# Fitting a helical minibinder to a DUF2314 domain

How can a binder cover exposed leucines and a phenylalanine while accommodating the charged residues around them? That is the problem posed by this largely helical site on a DUF2314 domain-containing protein from Hymenobacter.

Target sequence: MRYCLCLLLAAFLATPVLGQQPVPASIAALVGQLEQNADEKLPEAPLKEARRTFAQTRQRYSRGLPPGSQLYLTAQILNEAAVPEPVVVRVASWEAGRVVGHIVRLHSDGTSVAAAPAEFEEAAVLDWALLRPNGSEEGNHLGKFLELEERLAALSDH

Starting binder, 83 residues: QNEKEEMIEALRSLKRLLFQPSRKDDAEVKQEIIKMLKKLAKKLSESGNDELNEDLKEVVELFIEYLKFDEEEEEEEEKEKKQ

Computed backbone of the complex, before any changes:
């Protein structure tokens, strides 16, 4: 009797917290780049590629993503000053042309959080990024373009 | 010095091409570009360990990584359409 009670308590205490998946490094990097360049015009080339593939991505979401997959959308949303601002949103639902999710923000210590709620029309979407549980990434056209641009600019400053 | 500046400018032009819509015949062009980038990375490794050569090599390797990812996506789509 005493071993059964101790085993039950140990099982609860030893049960790992089912973790929320952290924001992937590629998404955190994109958020940082958007925050650093908030007043700059976004490059058109990656946005064209995102538009080309958007309908396929929407269909994949509606059919159901594999467990552990995360979908992020970059969308232009009005901020408190009624000015359009590109933000990265972790998608919670996407139905009837409306997206609901949480805005990804970076803390000053380098950690990232998808906590602030957001709701927007899919017409506001600029880019998409699908992250699989094995760590592979599809899309993130804007993030890939900006990473390459930053790296090439650093070479030119040598 | 001028050769490295020309390589940087060529990589800027290649960056813009990475994000153009793909066609089936573009996969062979991407494979040839990957071969050229691998040769460049090897040449940069053989040129020594100065800071600019290492940084340039890292950027070249990042281009290769992004080109390979796009190539795999196109192959998977073609297989699905053929079924």

All structures here are computer models, and the binding effects are predictions drawn from them rather than measurements. Every replacement is in the binder, and each variant is made from and compared with the baseline, the best design so far.

## F19E + E51Y

Problem: Can F19E + E51Y out-bind the baseline?

Solution: No, it is predicted to fall short, with no reliable pose. In helix 1, F19 nestles among target A45, P46, H141, K144 and F145; in helix 3, E51 touches target H158. Trading a packed ring for a charge is plausibly costly, though either replacement could be responsible.

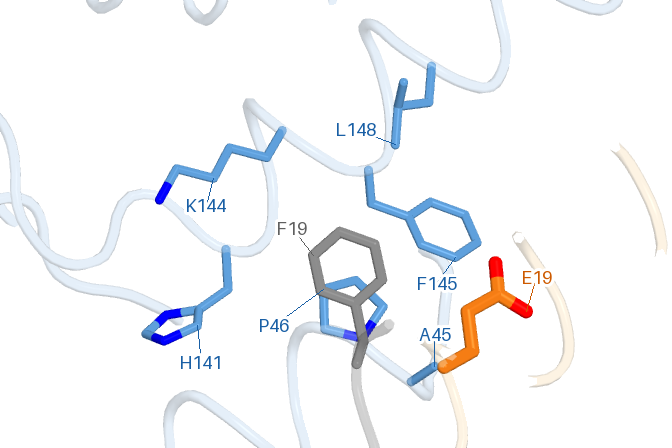
F19E on the earlier pose, near target P46 and F145, with the old side chain gray, the new orange and target residues blue. The close-ups each come from a single predicted structure, whose polar contacts are dashed; the text goes by what most predictions agree on, which may be fewer bonds.

## D55H + E58M

Problem: Does D55H + E58M make the association less stable?

Solution: Yes, modelled stability falls, and placement becomes uncertain. In helix 3, D55 hydrogen-bonds to target H158 and E58 forms a salt bridge with target R151. Removing both carboxylates probably sacrifices useful polar pairing.

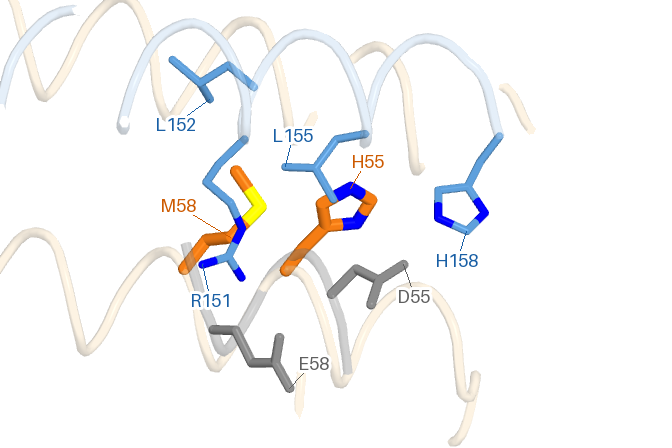
D55H + E58M on the earlier pose, near target R151 and H158.

## F69V

Problem: Could you tell me whether F69V improves affinity?

Solution: Yes, predicted affinity improves, making this the baseline. The helix 3 phenylalanine lies against target E138, whereas valine only grazes target E137. A bulky ring may suit this acidic edge poorly.

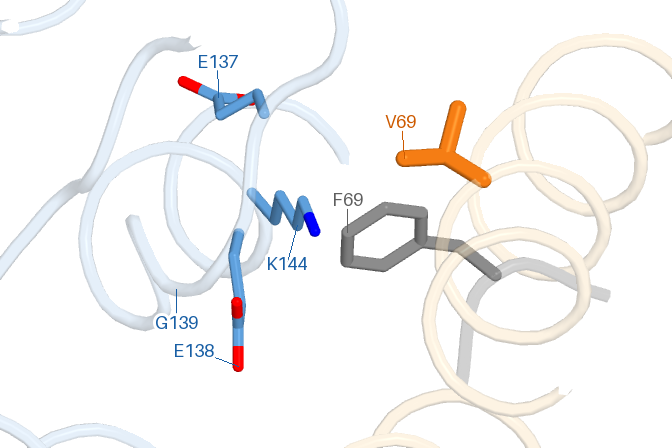
F69V with target E137 and E138.

## L56W

Problem: What is L56W likely to do to binding?

Solution: Diminish it greatly, the model predicts. L56 in helix 3 rests against target L155. The variant has no dependable pose, but tryptophan is probably too large for this leucine-to-leucine fit.

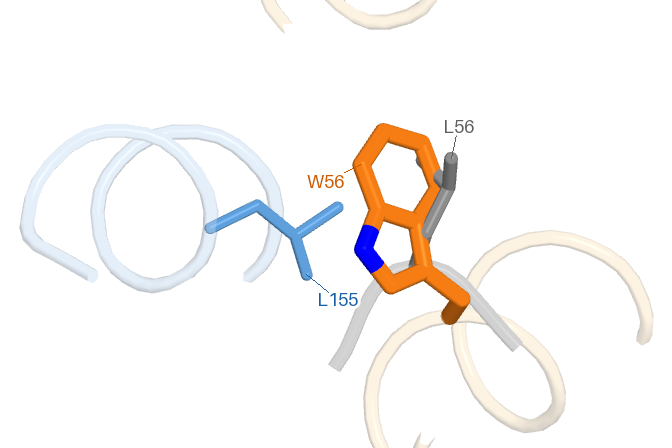
L56W with target L155.

## I8V

Problem: Can I8V out-bind the baseline?

Solution: No, it is predicted to fall far short, without a trustworthy pose. I8 meets target L155 from helix 1. Valine is just one carbon smaller, suggesting that this contact needs isoleucine's full reach.

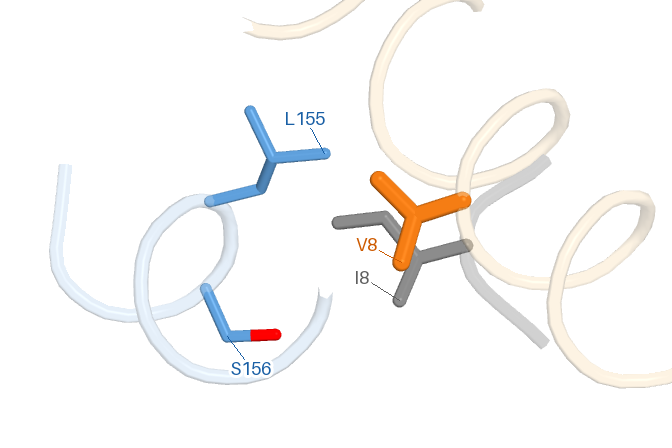
I8V with target L155 and S156.

## L18W + F19R

Problem: Does L18W + F19R destabilize the association?

Solution: Yes, computed stability drops sharply, leaving the pose unresolved. In helix 1, L18 brushes target L148, while F19 fits against target P46, H141, K144 and F145. Tryptophan may crowd the interface, and arginine may put a charge where a ring fits better; their effects cannot be separated.

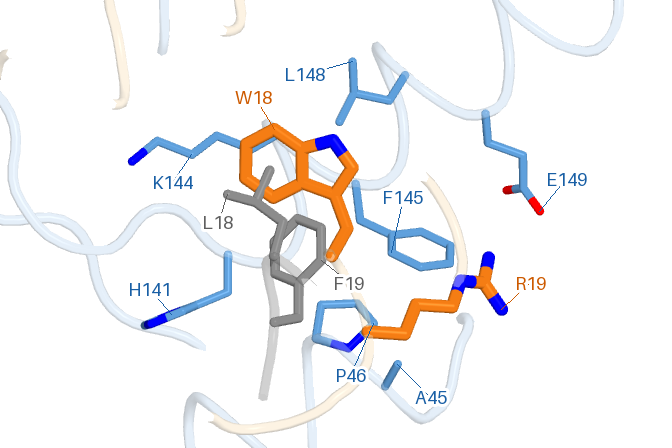
L18W + F19R on the earlier pose, near target F145 and L148.

## V59I

Problem: I'd be obliged to know: does V59I improve affinity?

Solution: No, predicted affinity drops steeply. V59 in helix 3 sits against target R151, L152 and L155. The variant cannot be placed reliably, which may mean there is no room for an extra carbon.

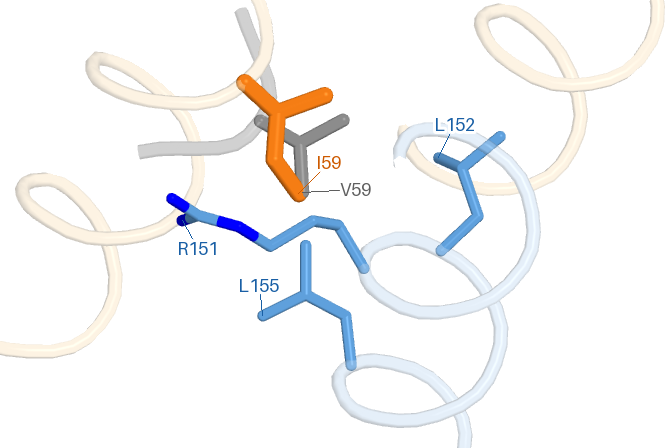
V59I with target R151, L152 and L155.

## R12P

Problem: What is R12P likely to do to binding?

Solution: Weaken it greatly in the model, which finds no convincing pose. R12 lies along target L152 and hydrogen-bonds to target S156. Proline cannot supply that bond and probably distorts helix 1.

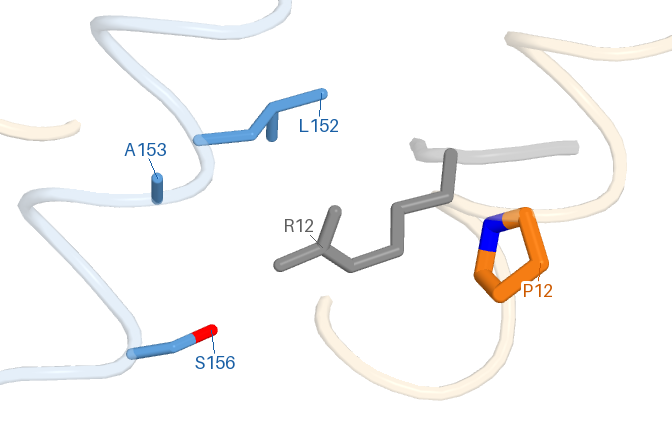
R12P on the earlier pose, near target L152 and S156.

## L52Y

Problem: Can L52Y out-bind the baseline?

Solution: Yes, it is predicted to, and it becomes the baseline. Leucine in helix 3 scarcely reaches target L155, but tyrosine packs against both L155 and H158, apparently filling spare room. Elsewhere, binder E73 gains a hydrogen bond to the target G139 backbone, while binder E76 comes near the like-charged target E138.

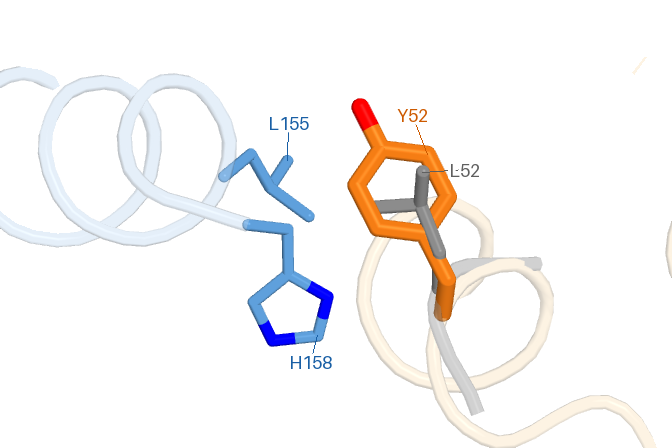
L52Y with target L155 and H158, the old binder laid onto the new pose.

## E73Q + E77M

Problem: Does E73Q + E77M make the association less stable?

Solution: No, modelled stability rises, and both helix 3 replacements are kept. E73 sits beside the negative target E138; neutral glutamine keeps the bond to target G139 and packs against target W128. E77 hardly touches target Q56, whereas methionine lies against T53 and Q56.

Binder E76 also leaves target E138, and binder E74 gains a salt bridge to target R52, though near the acidic E49. Less repulsion and better packing could both contribute.

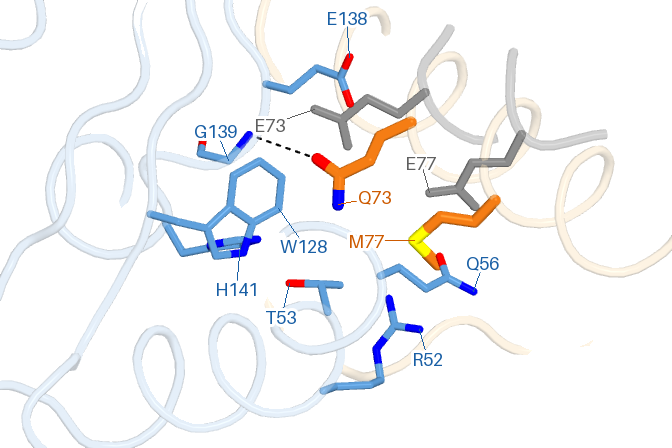
E73Q + E77M with target T53, Q56, W128, E138 and G139.

## S45D + V59T

Problem: Could you tell me whether S45D + V59T improves affinity?

Solution: Yes, computed affinity improves, and both are carried forward. Position 45 in helix 2 has no lasting target contact before or after. Threonine, similar to valine in size, preserves packing against target R151 and L155, and binder L62 gains contact with target E147. These contacts neither explain the gain clearly nor show which replacement earns it.

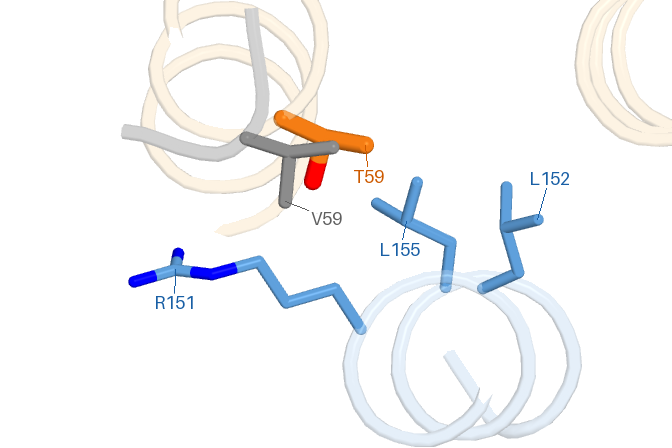
V59T with target R151, L152 and L155.

## F19Y + E80W

Problem: What is F19Y + E80W likely to do to binding?

Solution: Diminish it, according to the prediction. Tyrosine keeps much of F19's packing and hydrogen-bonds to the backbone of target H141 and F145, but loses K144 and approaches E49. In helix 3, tryptophan gives up E80's salt bridge to target R60 for packing against Q56, R60 and R63. Binder Q83 also bonds to target R63. The new contacts may not repay the lost ion pair or the cost of burying a hydroxyl.

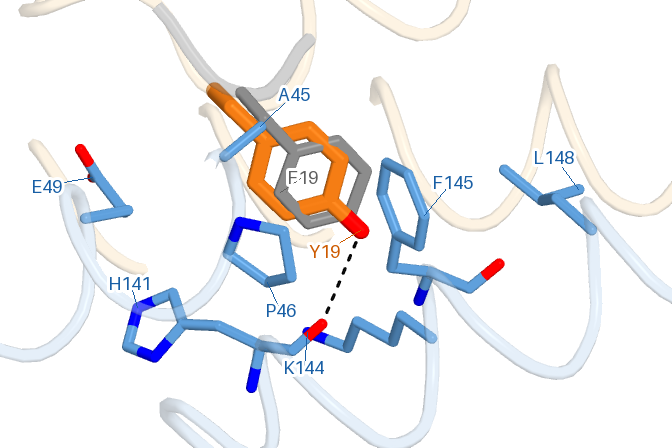
F19Y with target P46, E49, H141 and F145.

## M77E

Problem: Can M77E out-bind the baseline?

Solution: No, it is predicted to fall short. Restoring glutamate keeps contact with target Q56 but loses T53. It forms a salt bridge with target R52 while binder E74 loses its own, so the bridge merely changes hands. This suggests that methionine's packing is useful in itself.

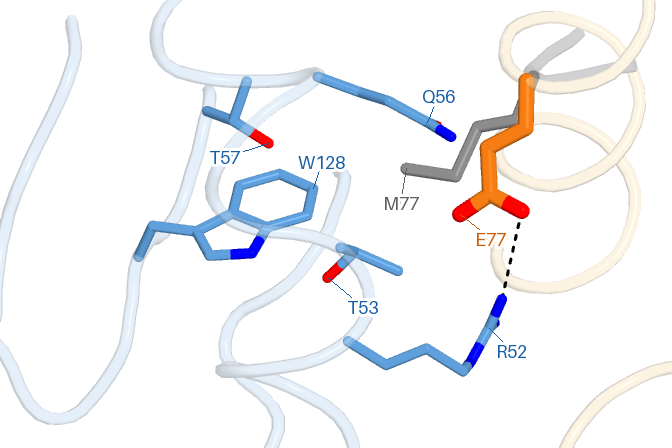
M77E with target R52, T53 and Q56.

## D70Q

Problem: Does D70Q destabilize the association?

Solution: No, predicted stability increases, giving a new baseline. D70 in helix 3 lies near target E49, whereas glutamine makes no persistent target contact. Relief of repulsion probably explains the gain, which comes despite binder E80 losing its bridge to target R60.

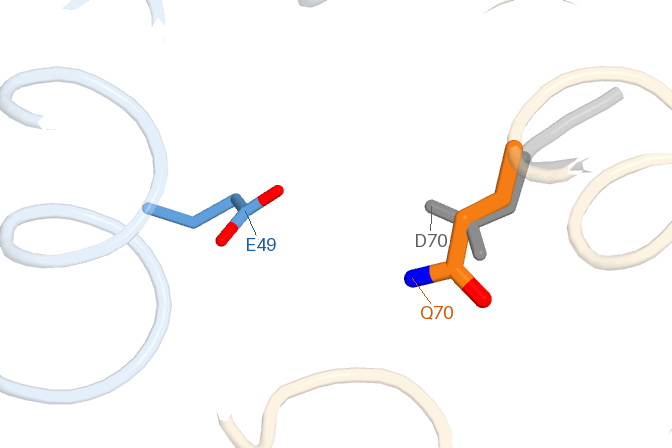
D70Q with target E49.

## L11F + F19L

Problem: I'd be obliged to know: does L11F + F19L improve affinity?

Solution: No, modelled affinity plunges, and no credible pose emerges. Binder L11 meets target L152, where phenylalanine may be too bulky, while leucine may underfill F19's place beside target P46 and F145. Preserving hydrophobicity in helix 1 seems insufficient when shapes change.

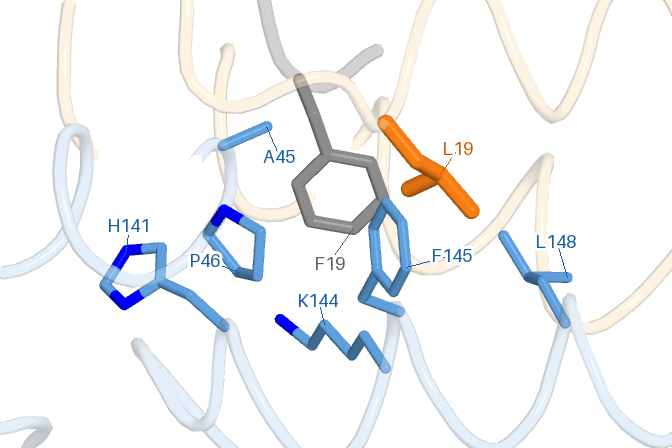
F19L on the earlier pose, near target P46, H141, K144 and F145.

## L62M

Problem: What is L62M likely to do to binding?

Solution: Diminish it, the model predicts. Leucine in helix 3 touches target R151; methionine adds E147 and L148. Binder F19 gains target A45, and binder Y52 bonds to the target L155 backbone. However, binder K4 and D55 lose their hydrogen bonds to target H158, and binder I8 loses target S156. Those distant losses may outweigh the local gain.

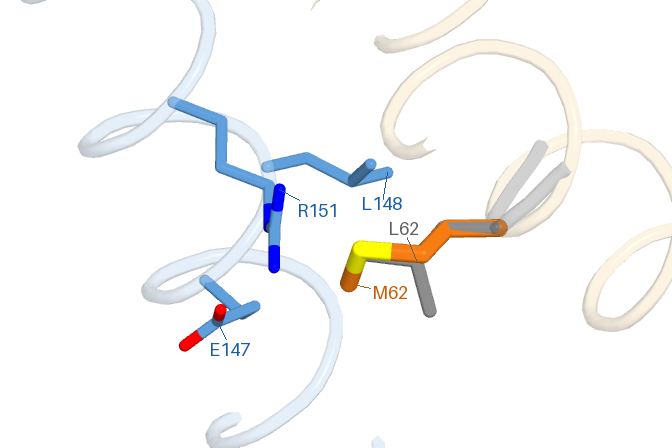
L62M with target E147, L148 and R151.

## What this target wants

The best design carries S45D + L52Y + V59T + F69V + D70Q + E73Q + E77M. It is predicted to bind far better than the starting design, with a confidently modelled interface.

Final binder: QNEKEEMIEALRSLKRLLFQPSRKDDAEVKQEIIKMLKKLAKKLDESGNDEYNEDLKETVELFIEYLKVQEEQEEEMEKEKKQ

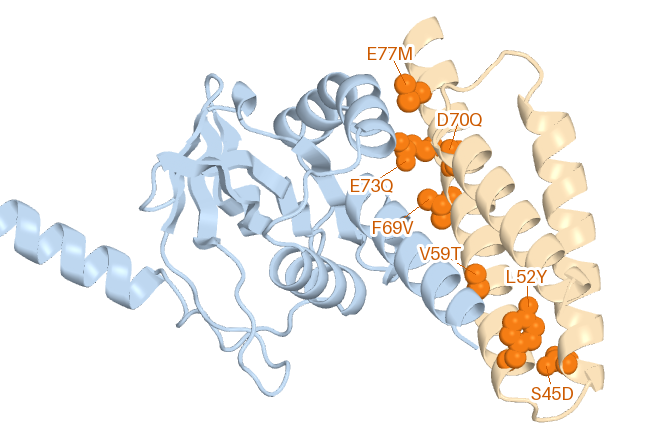
The final complex, with the target pale blue, the binder pale orange and side chains differing from the start as orange spheres.

The predictions favor a closely fitted core against target F145, L148, L152 and L155. Keep binder I8 and L56, a side chain of valine or threonine size at 59, and leucine over methionine at 62. Binder L11 and F19 also seem worth keeping, although their replacements occur only in pairs. Extra bulk is favored where there is room, as with binder Y52 beside target L155 and H158.

Around that core, the favored design retains polar pairs: binder R12 with target S156, K15 with E149, D55 with H158 and E58 with R151. Farther along helix 3, the models prefer valine at 69, neutral glutamines at 70 and probably 73, and methionine at 77 against target T53 and Q56.

The predictions argue against proline within helix 1, enlarging the tight positions 56 and 59, shortening position 8, and placing binder acids near target E49 or E138 without a compensating partner.